An antibody Fv against a Nocardiopsis rhodophaea polysaccharide deacetylase family protein

The starting design is an antibody Fv whose heavy chain (HC) lays its CDR-H3 loop along a target strand, with the light chain (LC) adding contacts alongside. The target is a polysaccharide deacetylase family protein from Nocardiopsis rhodophaea, or possibly one domain of it. Every structure and binding change here is computed, and none is confirmed by measurement.

Target: MDTDDPVVFLTIDDGATRDPKMADVLKEAGVPATFFLTDQYVREDADFFRRLRDATGSQIENHTLDHPDLKSQSADEQRRQICATSDNYEEEFGRRPTLLRPPYGSFDDDTLRAAAECGATHVVHWSAEIANGKIQFASGDRLRAGDIVLMHFREQFREDVDRFAEEAEKSGLKPALLEDYLT

Starting design: VH: EVQLVESGGGVVQPGGSLRLSCVASGFTPGVYQTNWVRQAPGKGLEWVAFVLDVSNEKYYAESVRGRFTISRDDSKNTVFLQMDSLRPEDTAIYYCAKEMLLFAVIPLFGDRLHWGQGTLVTVSS VL: QSALTQPASVSGSPGQSITISCTGTTSDVGRFDYASWYQQHPGKAPKAIIFDVSRRASGISNRFSGSKFGNTASLTISGLQAEDEADYYCAAYDRDGRILFGGGTKVTVL

Backbone model:
């Protein structure tokens, strides 16, 4: 596969709001995404996330069992939070997560070790965030190739996806699935 | 098993030109940038230029802007540094250094930045 | 202008701990958690020892540790050994992804 195309990645956290129209939003925008799901919301409606993934060419990844600040937890509790989630998703969705996003972006060396032990190959932060249709950049004032954009499953899902697509187009970037660029 | 091999160094007179090559092998799929870094005799490390894998964007140190050109040939997994209008102060070992571009991603295995062995450029009047 | 400031030299006796400082600005060392450290023995290419402020590179002894406070990154070598005698360079990134290097620190083991 040729990797010369400039790309940008949408990532969507938690799973608290689950609107059947979200698949159409992503499809209409032509945007696959990486879903860092918290297990507590997956347990409420796993079928929703399975359908969303399959309809949009997206992927499901690890955001812990119940969203604690991992740095404030013992090493054993961090391992439990990460491994149990990956075990559950492997059973439920047929694939063990390879990516972890720590809640609040908060991690330490124990987090990195636990993630590796639980089957992850990467820990994922973000370089831009969209909320309520507004984007905040970690640096600069535009998206750049390789940027990882955070948003959440919220009422403003359409506005946020549309903003991502608008910003990607402005910078000449193609939305892509993060997992296709990581091994 | 990751490997970067630089070549193309040599002795050249001031005002002359050289073309350096960096051949990459053993890298897993990913998003990378490739840098040239140099080290003058008895001196420290100095970043020279980089090219982004994905966007083909290129950046240069002020000391070489307008004289050096970085480029790549993906079919050969090779990055080049074309050095024109060379000066005695460009004398250095030139290293190729390749790194994961995705700053927001932490690999749990391997290193972020990989180095080659270097190639010597001597600009002698 | 040198991008990052390191002491020119640091020395210690076998078994001691030493710390090398690396000072940048709020736009690089202070802004991002990407500071890294490289060890270079004479005639050899630089070798990564620390990246992302405190993460040890593959195969690096836990005697090496990194930290950051404000605009200053630090490399600490505990249990100093003769083979630690080398030049040490810090690096950080600016907002465009350019690598900023320190001037290097010569570590001498007495």
């Amino acid at each position: 596969m040729d990797t010369d195309d400039p790309v940008v990645f949408l990532t969507i956290d938690d799973g608290a709001t689950r609107d059947p129209k979200m698949a159409d939003v992503l499809k209409e925008a032509g945007v696959p995404a990486t879903f860092f799901l918290t297990d507590q919301y997956v347990r409420e409606d796993a079928d929703f996330f399975r359908r969303l993934r399959d309809a949009t060419g997206s992927q499901i990844e690890n955001h812990t069992l119940d969203h604690p600040d991992l740095k404030s937890q013992s090493a054993d509790e961090q391992r439990r939070q990460i491994c149990a989630t990956s075990d559950n998703y492997e059973e439920e969705f047929g694939r063990r997560p390879t990516l972890l996003r720590p809640p609040y972006g908060s991690f330490d060396d124990d987090t990195l070790r636990a993630a590796a032990e639980c089957g992850a190959t990467h820990v994922v932060h973000w370089s831009a965030e969209i909320a309520n249709g507004k984007i905040q950049f970690a640096s600069g004032d535009r998206l750049r190739a390789g940027d990882i954009v955070l948003m959440h499953f919220r009422e403003q899902f359409r506005e946020d996806v549309d903003r991502f697509a608008e910003e990607a187009e402005k910078s000449g970037l193609k939305p892509a699935l993060l997992e296709d660029y990581l091994t | 098993e990751v490997q970067l091999v630089e070549s193309g160094g040599g002795v050249v007179q001031p005002g002359g030109s050289l073309r350096l090559s960096c051949v990459a092998s053993g890298f897993t799929p990913g998003v990378y940038q490739t840098n040239w870094v140099r080290q003058a005799p008895g001196k420290g490390l100095e970043w020279v230029a980089f090219v982004l894998d994905v966007s083909n964007e290129k950046y240069y140190a002020e000391s070489v802007r307008g004289r050096f050109t970085i480029s790549r040939d993906d079919s050969k997994n090779t990055v080049f540094l074309q050095m024109d209008s060379l000066r005695p102060e460009d004398t250095a070992i030139y290293y190729c250094a390749k790194e994961m571009l995705l700053f927001a991603v932490i690999p749990l295995f391997g290193d972020r930045l990989h180095w080659g062995q270097g190639t010597l450029v001597t600009v002698s009047s | 202008q040198s991008a990052l400031t390191q002491p020119a030299s640091v020395s210690g006796s076998p078994g001691q701990s030493i710390t090398i400082s690396c000072t940048g600005t709020t736009s690089d060392v202070g802004r991002f958690d990407y500071a890294s450290w490289y060890q270079q023995h004479p005639g050899k290419a630089p070798k990564a020892i620390i990246f992302d402020v405190s993460r040890r590179a593959s195969g690096i002894s836990n005697r090496f540790s990194g930290s950051k406070f404000g605009n200053t990154a630090s490399l600490t070598i505990s249990g100093l050994q003769a083979e630690d005698e080398a030049d040490y360079y810090c690096a950080a990134y600016d907002r465009d992804g350019r690598i900023l290097f320190g001037g290097g620190t010569k570590v001498t083991v007495l």

Numbering is sequential along each chain. Binder residues are marked HC or LC, and unmarked residues are the target's. HC A104, HC I106 and HC L108 make backbone hydrogen bonds with H125, V123 and T121. Nearby, HC E57 and LC D96 form salt bridges with R142 and R144. Each variant is compared with the parent sequence, the best design so far, which stays in place unless a variant beats it.

Problem: HC L108 in CDR-H3 packs against L112, A115, A116 and the stretch from A120 to V123. Does swapping L to K at position 108 hurt binding?

Solution: Yes, predicted binding falls sharply. No reliable pose emerges, but a charged side chain probably suits this largely nonpolar pocket poorly.

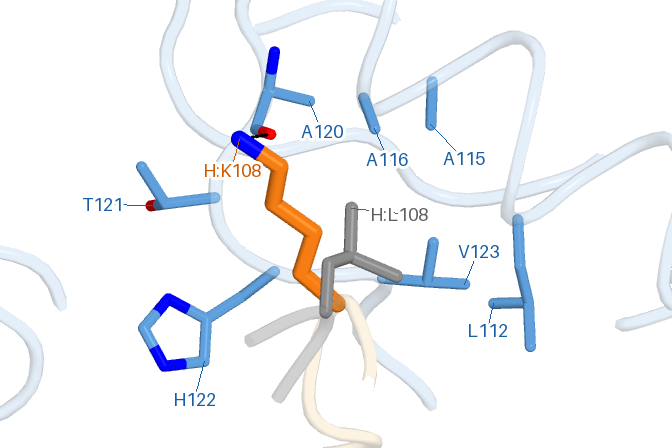
L to K at HC position 108, with the old side chain gray, the new one orange, and target residues including L112, A116 and V123 blue. These views use one predicted model apiece and draw its polar contacts as dashes; only those that persist from model to model count as bonds in the text.

Problem: HC V54 in CDR-H2 touches P6, V7 and A145, while HC L102 in CDR-H3 rests on G146. What is the expected effect of V to L at position 54 together with L to Y at position 102?

Solution: Essentially none is expected. HC L54 moves against D4, HC Y102 holds no lasting contact, and LC R56 approaches the like-charged R113. Neither swap can be judged separately.

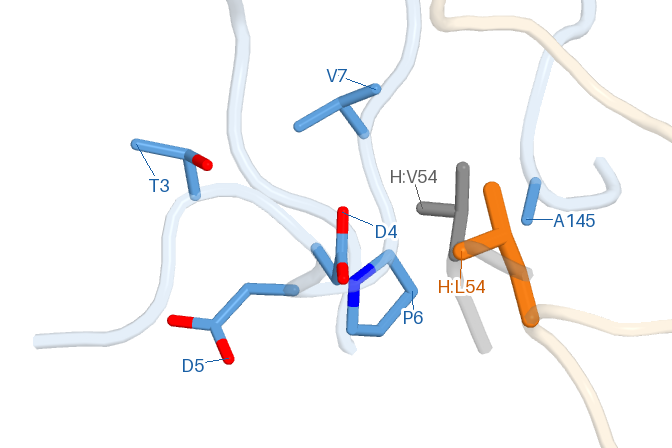
V to L at HC position 54, with D4, P6, V7 and A145.

Problem: HC L108 sits in the pocket lined by L112, A115 and A116. State whether L to V at position 108 is favourable or unfavourable.

Solution: Unfavourable, by prediction. The pose is uncertain, though valine may be too short to fill the space leucine occupies.

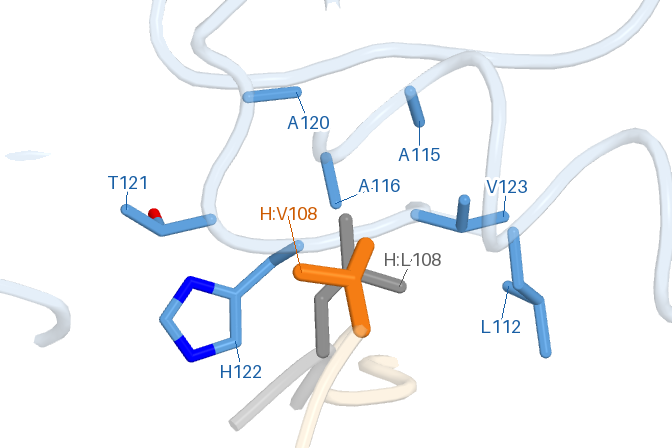
L to V at HC position 108, with L112, A115, A116 and V123.

Problem: LC D96 in CDR-L3 forms a salt bridge with R144. Is complex formation favoured or disfavoured by D to Q at position 96?

Solution: Neither; it is predicted to be about the same. The salt bridge goes, as does a contact between HC V31 and Y181. This charge pair seems dispensable, perhaps because water competes for it.

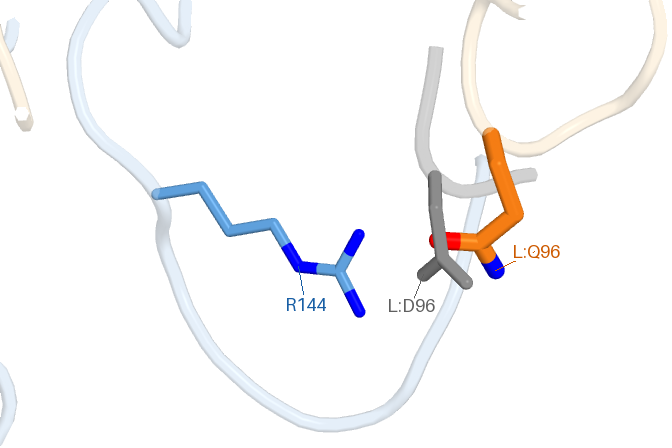
D to Q at LC position 96, with R144.

Problem: HC M100 in CDR-H3 only grazes H122 and L182. Is the variant with M to F at position 100 worth pursuing?

Solution: Yes, it is predicted to bind better and becomes the parent sequence. HC F100 makes no consistent target contact here, so contacts do not explain the gain. The ring might help support the loop.

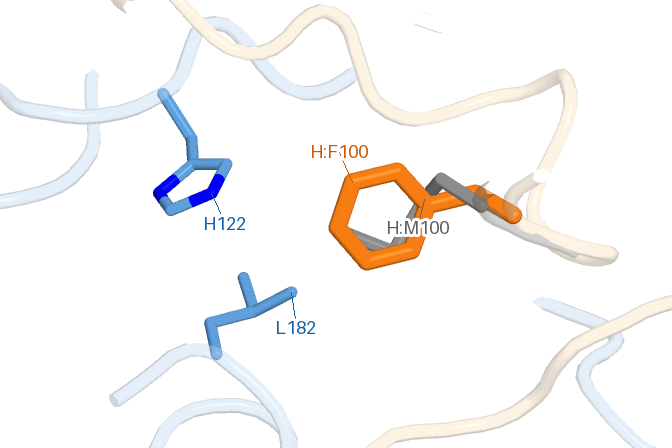
M to F at HC position 100, with H122 and L182.

Problem: In the new parent sequence, HC V54 rests on P6. Does V to I at position 54 give the target a stronger partner?

Solution: No, the prediction is an equivalent one. HC I54 reaches V7, F9 and A145, but HC T28 leaves T183, HC E57 leaves R142, and HC L102 leaves F9. Gains and losses may cancel.

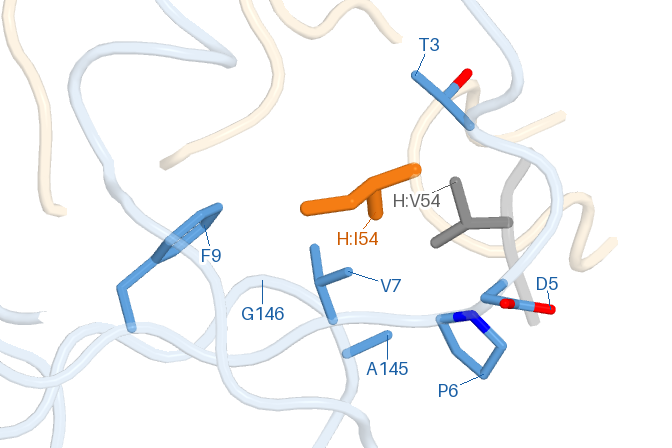
V to I at HC position 54, with P6, V7, F9 and A145.

Problem: HC P107 brushes T121 and H122, and HC L108 occupies its pocket. Does P to T at position 107 together with L to I at position 108 hurt binding?

Solution: Yes, a large loss is predicted. HC T107 packs against H122, while HC I108 keeps the backbone hydrogen bond but misses L112. Packing of HC A104 on H125 and HC F109 on T121 also goes, along with the salt bridge from HC E57 to R142. Isoleucine, like valine, branches near the backbone and may fit badly, although threonine could share the blame.

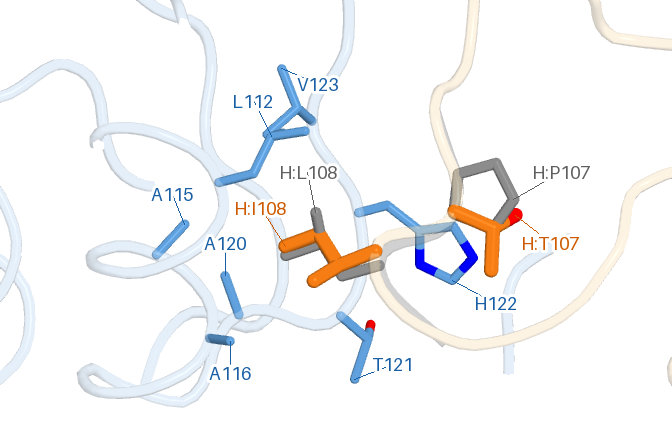
P to T at HC position 107 and L to I at HC position 108, with L112, T121, H122 and V123.

Problem: HC P29 in CDR-H1 lightly touches M1, Y181 and T183. In short, what should P to R at position 29 do to binding?

Solution: It is expected to make little difference. HC R29 packs against Y181, but that may be offset as HC E57 loses R142 and LC R31 loses its hydrogen bond to A138.

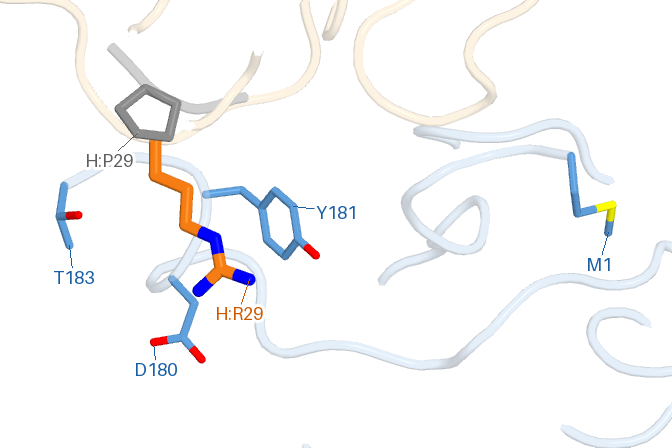
P to R at HC position 29, with M1, D180, Y181 and T183.

Problem: LC R31 in CDR-L1 hydrogen-bonds to the backbone of A138. State whether R to H at position 31 is favourable or unfavourable.

Solution: Neither; it looks neutral in the prediction. Histidine keeps the bond and packs against A138 and S139, while HC T28 loses T183 and HC E57 loses R142. Arginine does not appear essential here.

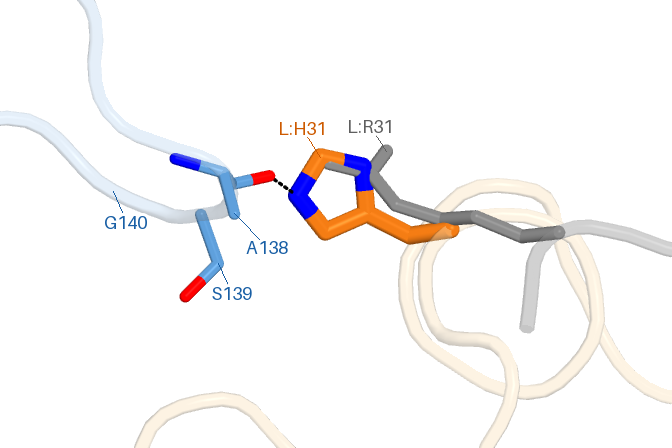
R to H at LC position 31, with A138, S139 and G140.

Problem: HC L102 packs against F9 and G146, and HC P107 skims T121 and H122. Is complex formation favoured or disfavoured by L to N at position 102 together with P to Q at position 107?

Solution: Favoured, in the prediction, and both swaps enter the parent sequence. HC N102 hydrogen-bonds to the G146 backbone, and HC Q107 lies against H122. HC I106 trades packing on V123 for L112, and LC R31 releases A138. The new hydrogen bond and closer packing could both help, but their shares are unknown.

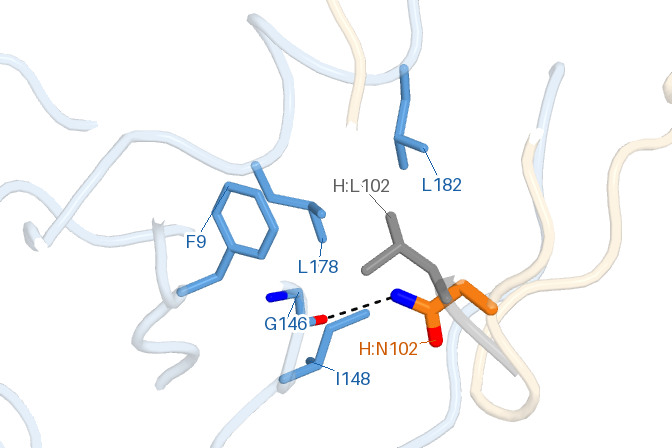
L to N at HC position 102, with F9, G146, I148 and L182.

Problem: HC P29 now grazes T3, D180 and Y181, and HC N102 bonds to G146. Is the variant with P to L at position 29 and N to S at position 102 worth pursuing?

Solution: No, it is predicted to bind much worse. HC L29 makes only glancing contacts, and HC S102 has no persistent partner. Serine may be too short to reach the G146 backbone, though the leucine's effect cannot be separated.

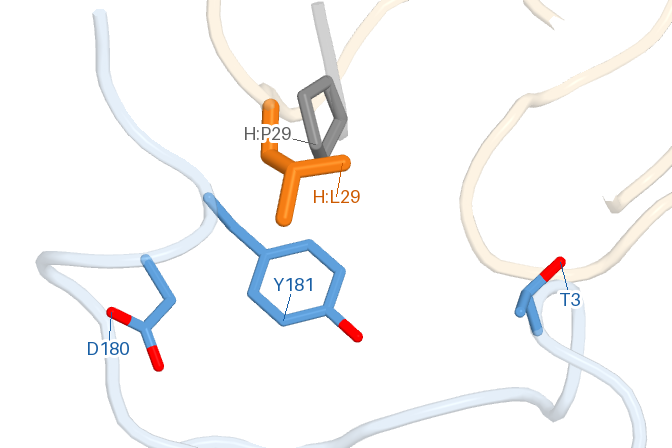
P to L at HC position 29, with T3, D180 and Y181.

Problem: HC V54 still rests on P6. Does V to S at position 54 give the target a stronger partner than the parent sequence?

Solution: No, a weaker one is predicted. Serine merely brushes D4, P6 and A145, although HC I106 regains V123. Since isoleucine is tolerated here, the site probably prefers some nonpolar bulk.

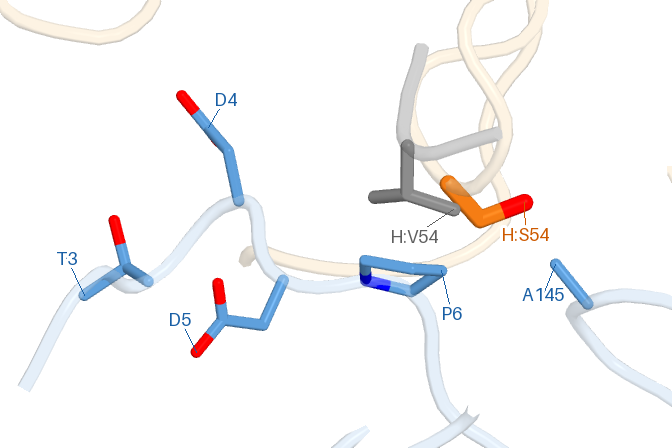
V to S at HC position 54, with D4, P6 and A145.

Problem: HC P29 and HC G30 both lie lightly against Y181. Does P to T at position 29 together with G to P at position 30 hurt binding?

Solution: Yes, predicted binding drops steeply. HC T29 only skims Y181, HC P30 packs against it, and HC I106 regains V123, so contacts do not account for the loss. Replacing flexible glycine with rigid proline may strain CDR-H1, but that swap is not isolated.

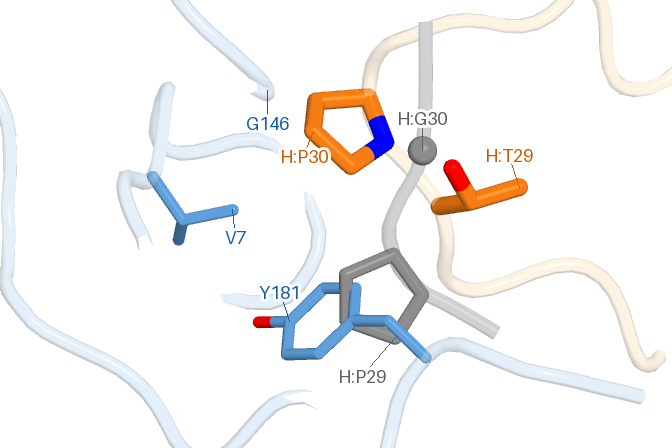
P to T at HC position 29 and G to P at HC position 30, with V7, G146 and Y181, and the old binder overlaid on the new pose.

Problem: HC P29 makes slight contact with T3, D180 and Y181. What is the expected effect of P to R at position 29 in the present parent sequence?

Solution: It is expected to enhance binding, and the swap is carried forward. HC R29 packs against Y181 as before, but now also forms a salt bridge with D4, which likely explains the gain. The parent sequence has acquired HC N102 and HC Q107 since the earlier attempt, so a swap's value can depend on its background.

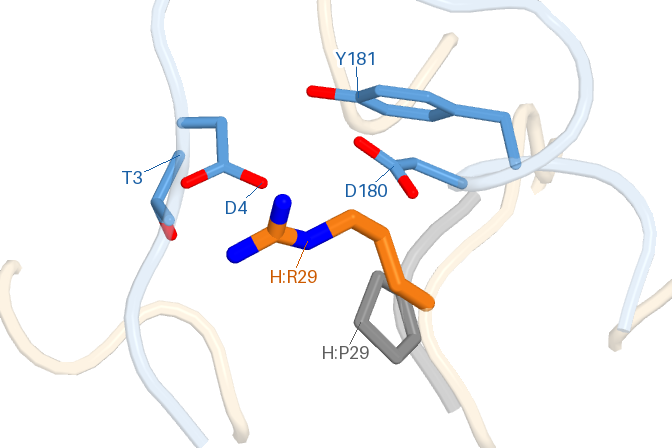
P to R at HC position 29, with T3, D4, D180 and Y181.

Problem: HC F27 in CDR-H1 has no regular target contact, while HC F109 in CDR-H3 packs against A116 and T121. State whether F to M at position 27 together with F to L at position 109 is favourable or unfavourable.

Solution: Strongly unfavourable, by prediction. HC M27 likewise stays off the target, and HC L109 only grazes A120 and T121. HC A104 loses its packing on H125, while LC R55 gains L112. Leucine may cover too little of the surface, or methionine may support CDR-H1 less well.

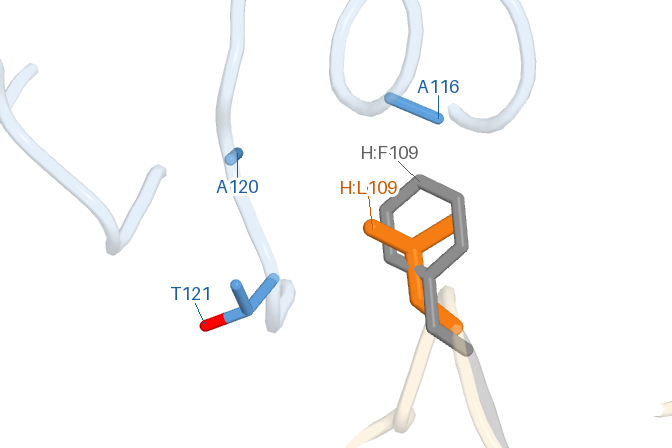
F to L at HC position 109, with A116, A120 and T121.

Problem: HC S55 in CDR-H2 just reaches A145. Is complex formation favoured or disfavoured by S to D at position 55?

Solution: It is predicted to be heavily disfavoured. HC D55 forms a salt bridge with R142 and HC V54 gains A145, but HC T28 loses its hydrogen bond to T183 and HC V31 leaves G146. The new charge pair may pull the binder away from better contacts.

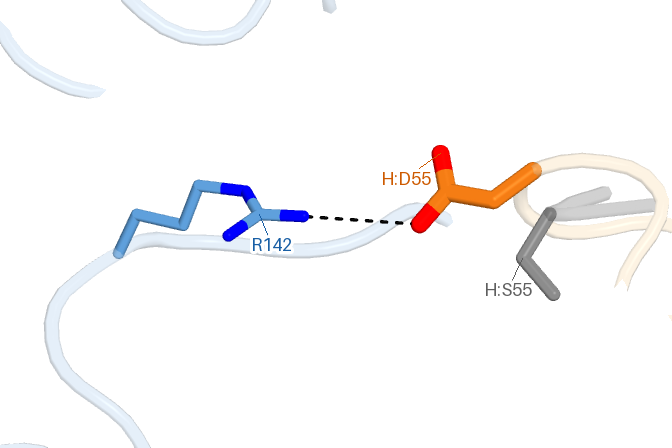
S to D at HC position 55, with R142, and the old binder overlaid on the new pose.

Problem: HC E57 in CDR-H2 forms salt bridges with both R142 and R144. Is the variant with E to W at position 57 worth pursuing?

Solution: No, it is predicted to bind far worse. Tryptophan makes only faint contact with R142, and HC V31 again leaves G146. A bulky neutral ring apparently cannot replace an acid between two arginines.

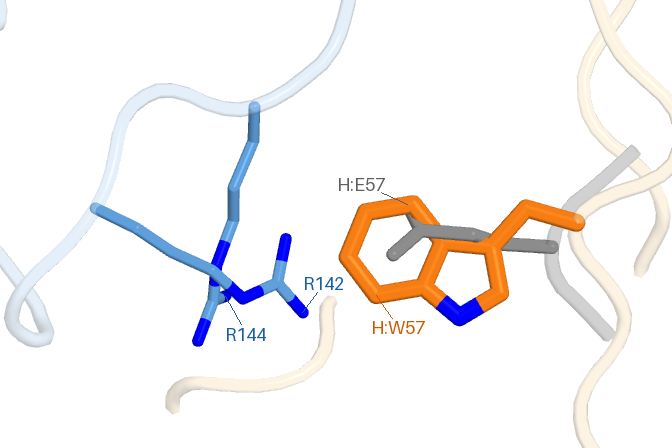
E to W at HC position 57, with R142 and R144.

The best design overall carries four HC swaps: P to R at position 29, M to F at position 100, L to N at position 102 and P to Q at position 107. It is predicted to bind far better than the start, with a confidently modelled interface in which HC F100 now packs against L182.

Final design: VH: EVQLVESGGGVVQPGGSLRLSCVASGFTRGVYQTNWVRQAPGKGLEWVAFVLDVSNEKYYAESVRGRFTISRDDSKNTVFLQMDSLRPEDTAIYYCAKEFLNFAVIQLFGDRLHWGQGTLVTVSS VL: QSALTQPASVSGSPGQSITISCTGTTSDVGRFDYASWYQQHPGKAPKAIIFDVSRRASGISNRFSGSKFGNTASLTISGLQAEDEADYYCAAYDRDGRILFGGGTKVTVL

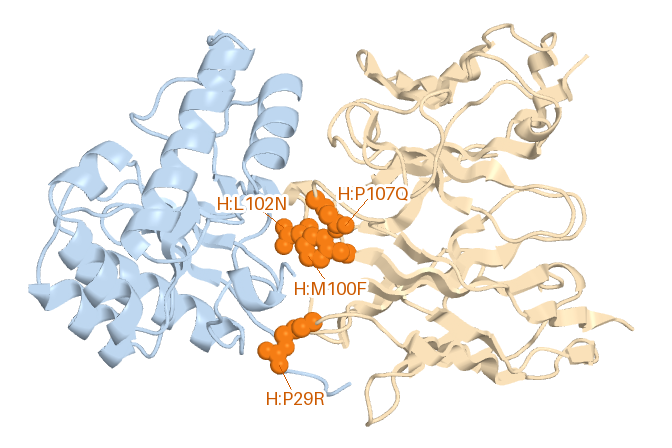
The whole final complex, with the target pale blue, the binder pale orange, and side chains that differ from the start as orange spheres.

For this target, the predictions favour a CDR-H3 that pairs its backbone with T121, V123 and H125 and offers nonpolar side chains at HC positions 104 to 106. They favour leucine at HC position 108, in the pocket by L112, and phenylalanine at HC position 100. Phenylalanine at HC position 109, asparagine at 102 and glutamine at 107 also look preferable, though that evidence comes from paired swaps. Around this core, the models favour arginine at HC position 29 when it can reach D4, glutamate at HC position 57 facing R142 and R144, and valine or isoleucine at HC position 54. LC positions 31 and 96 appear more forgiving.

The predictions argue against a charged or shorter side chain at HC position 108, serine at 54, aspartate at 55 and tryptophan at 57, and they counsel caution with proline at 30. They favour a new contact most when the existing interface stays intact.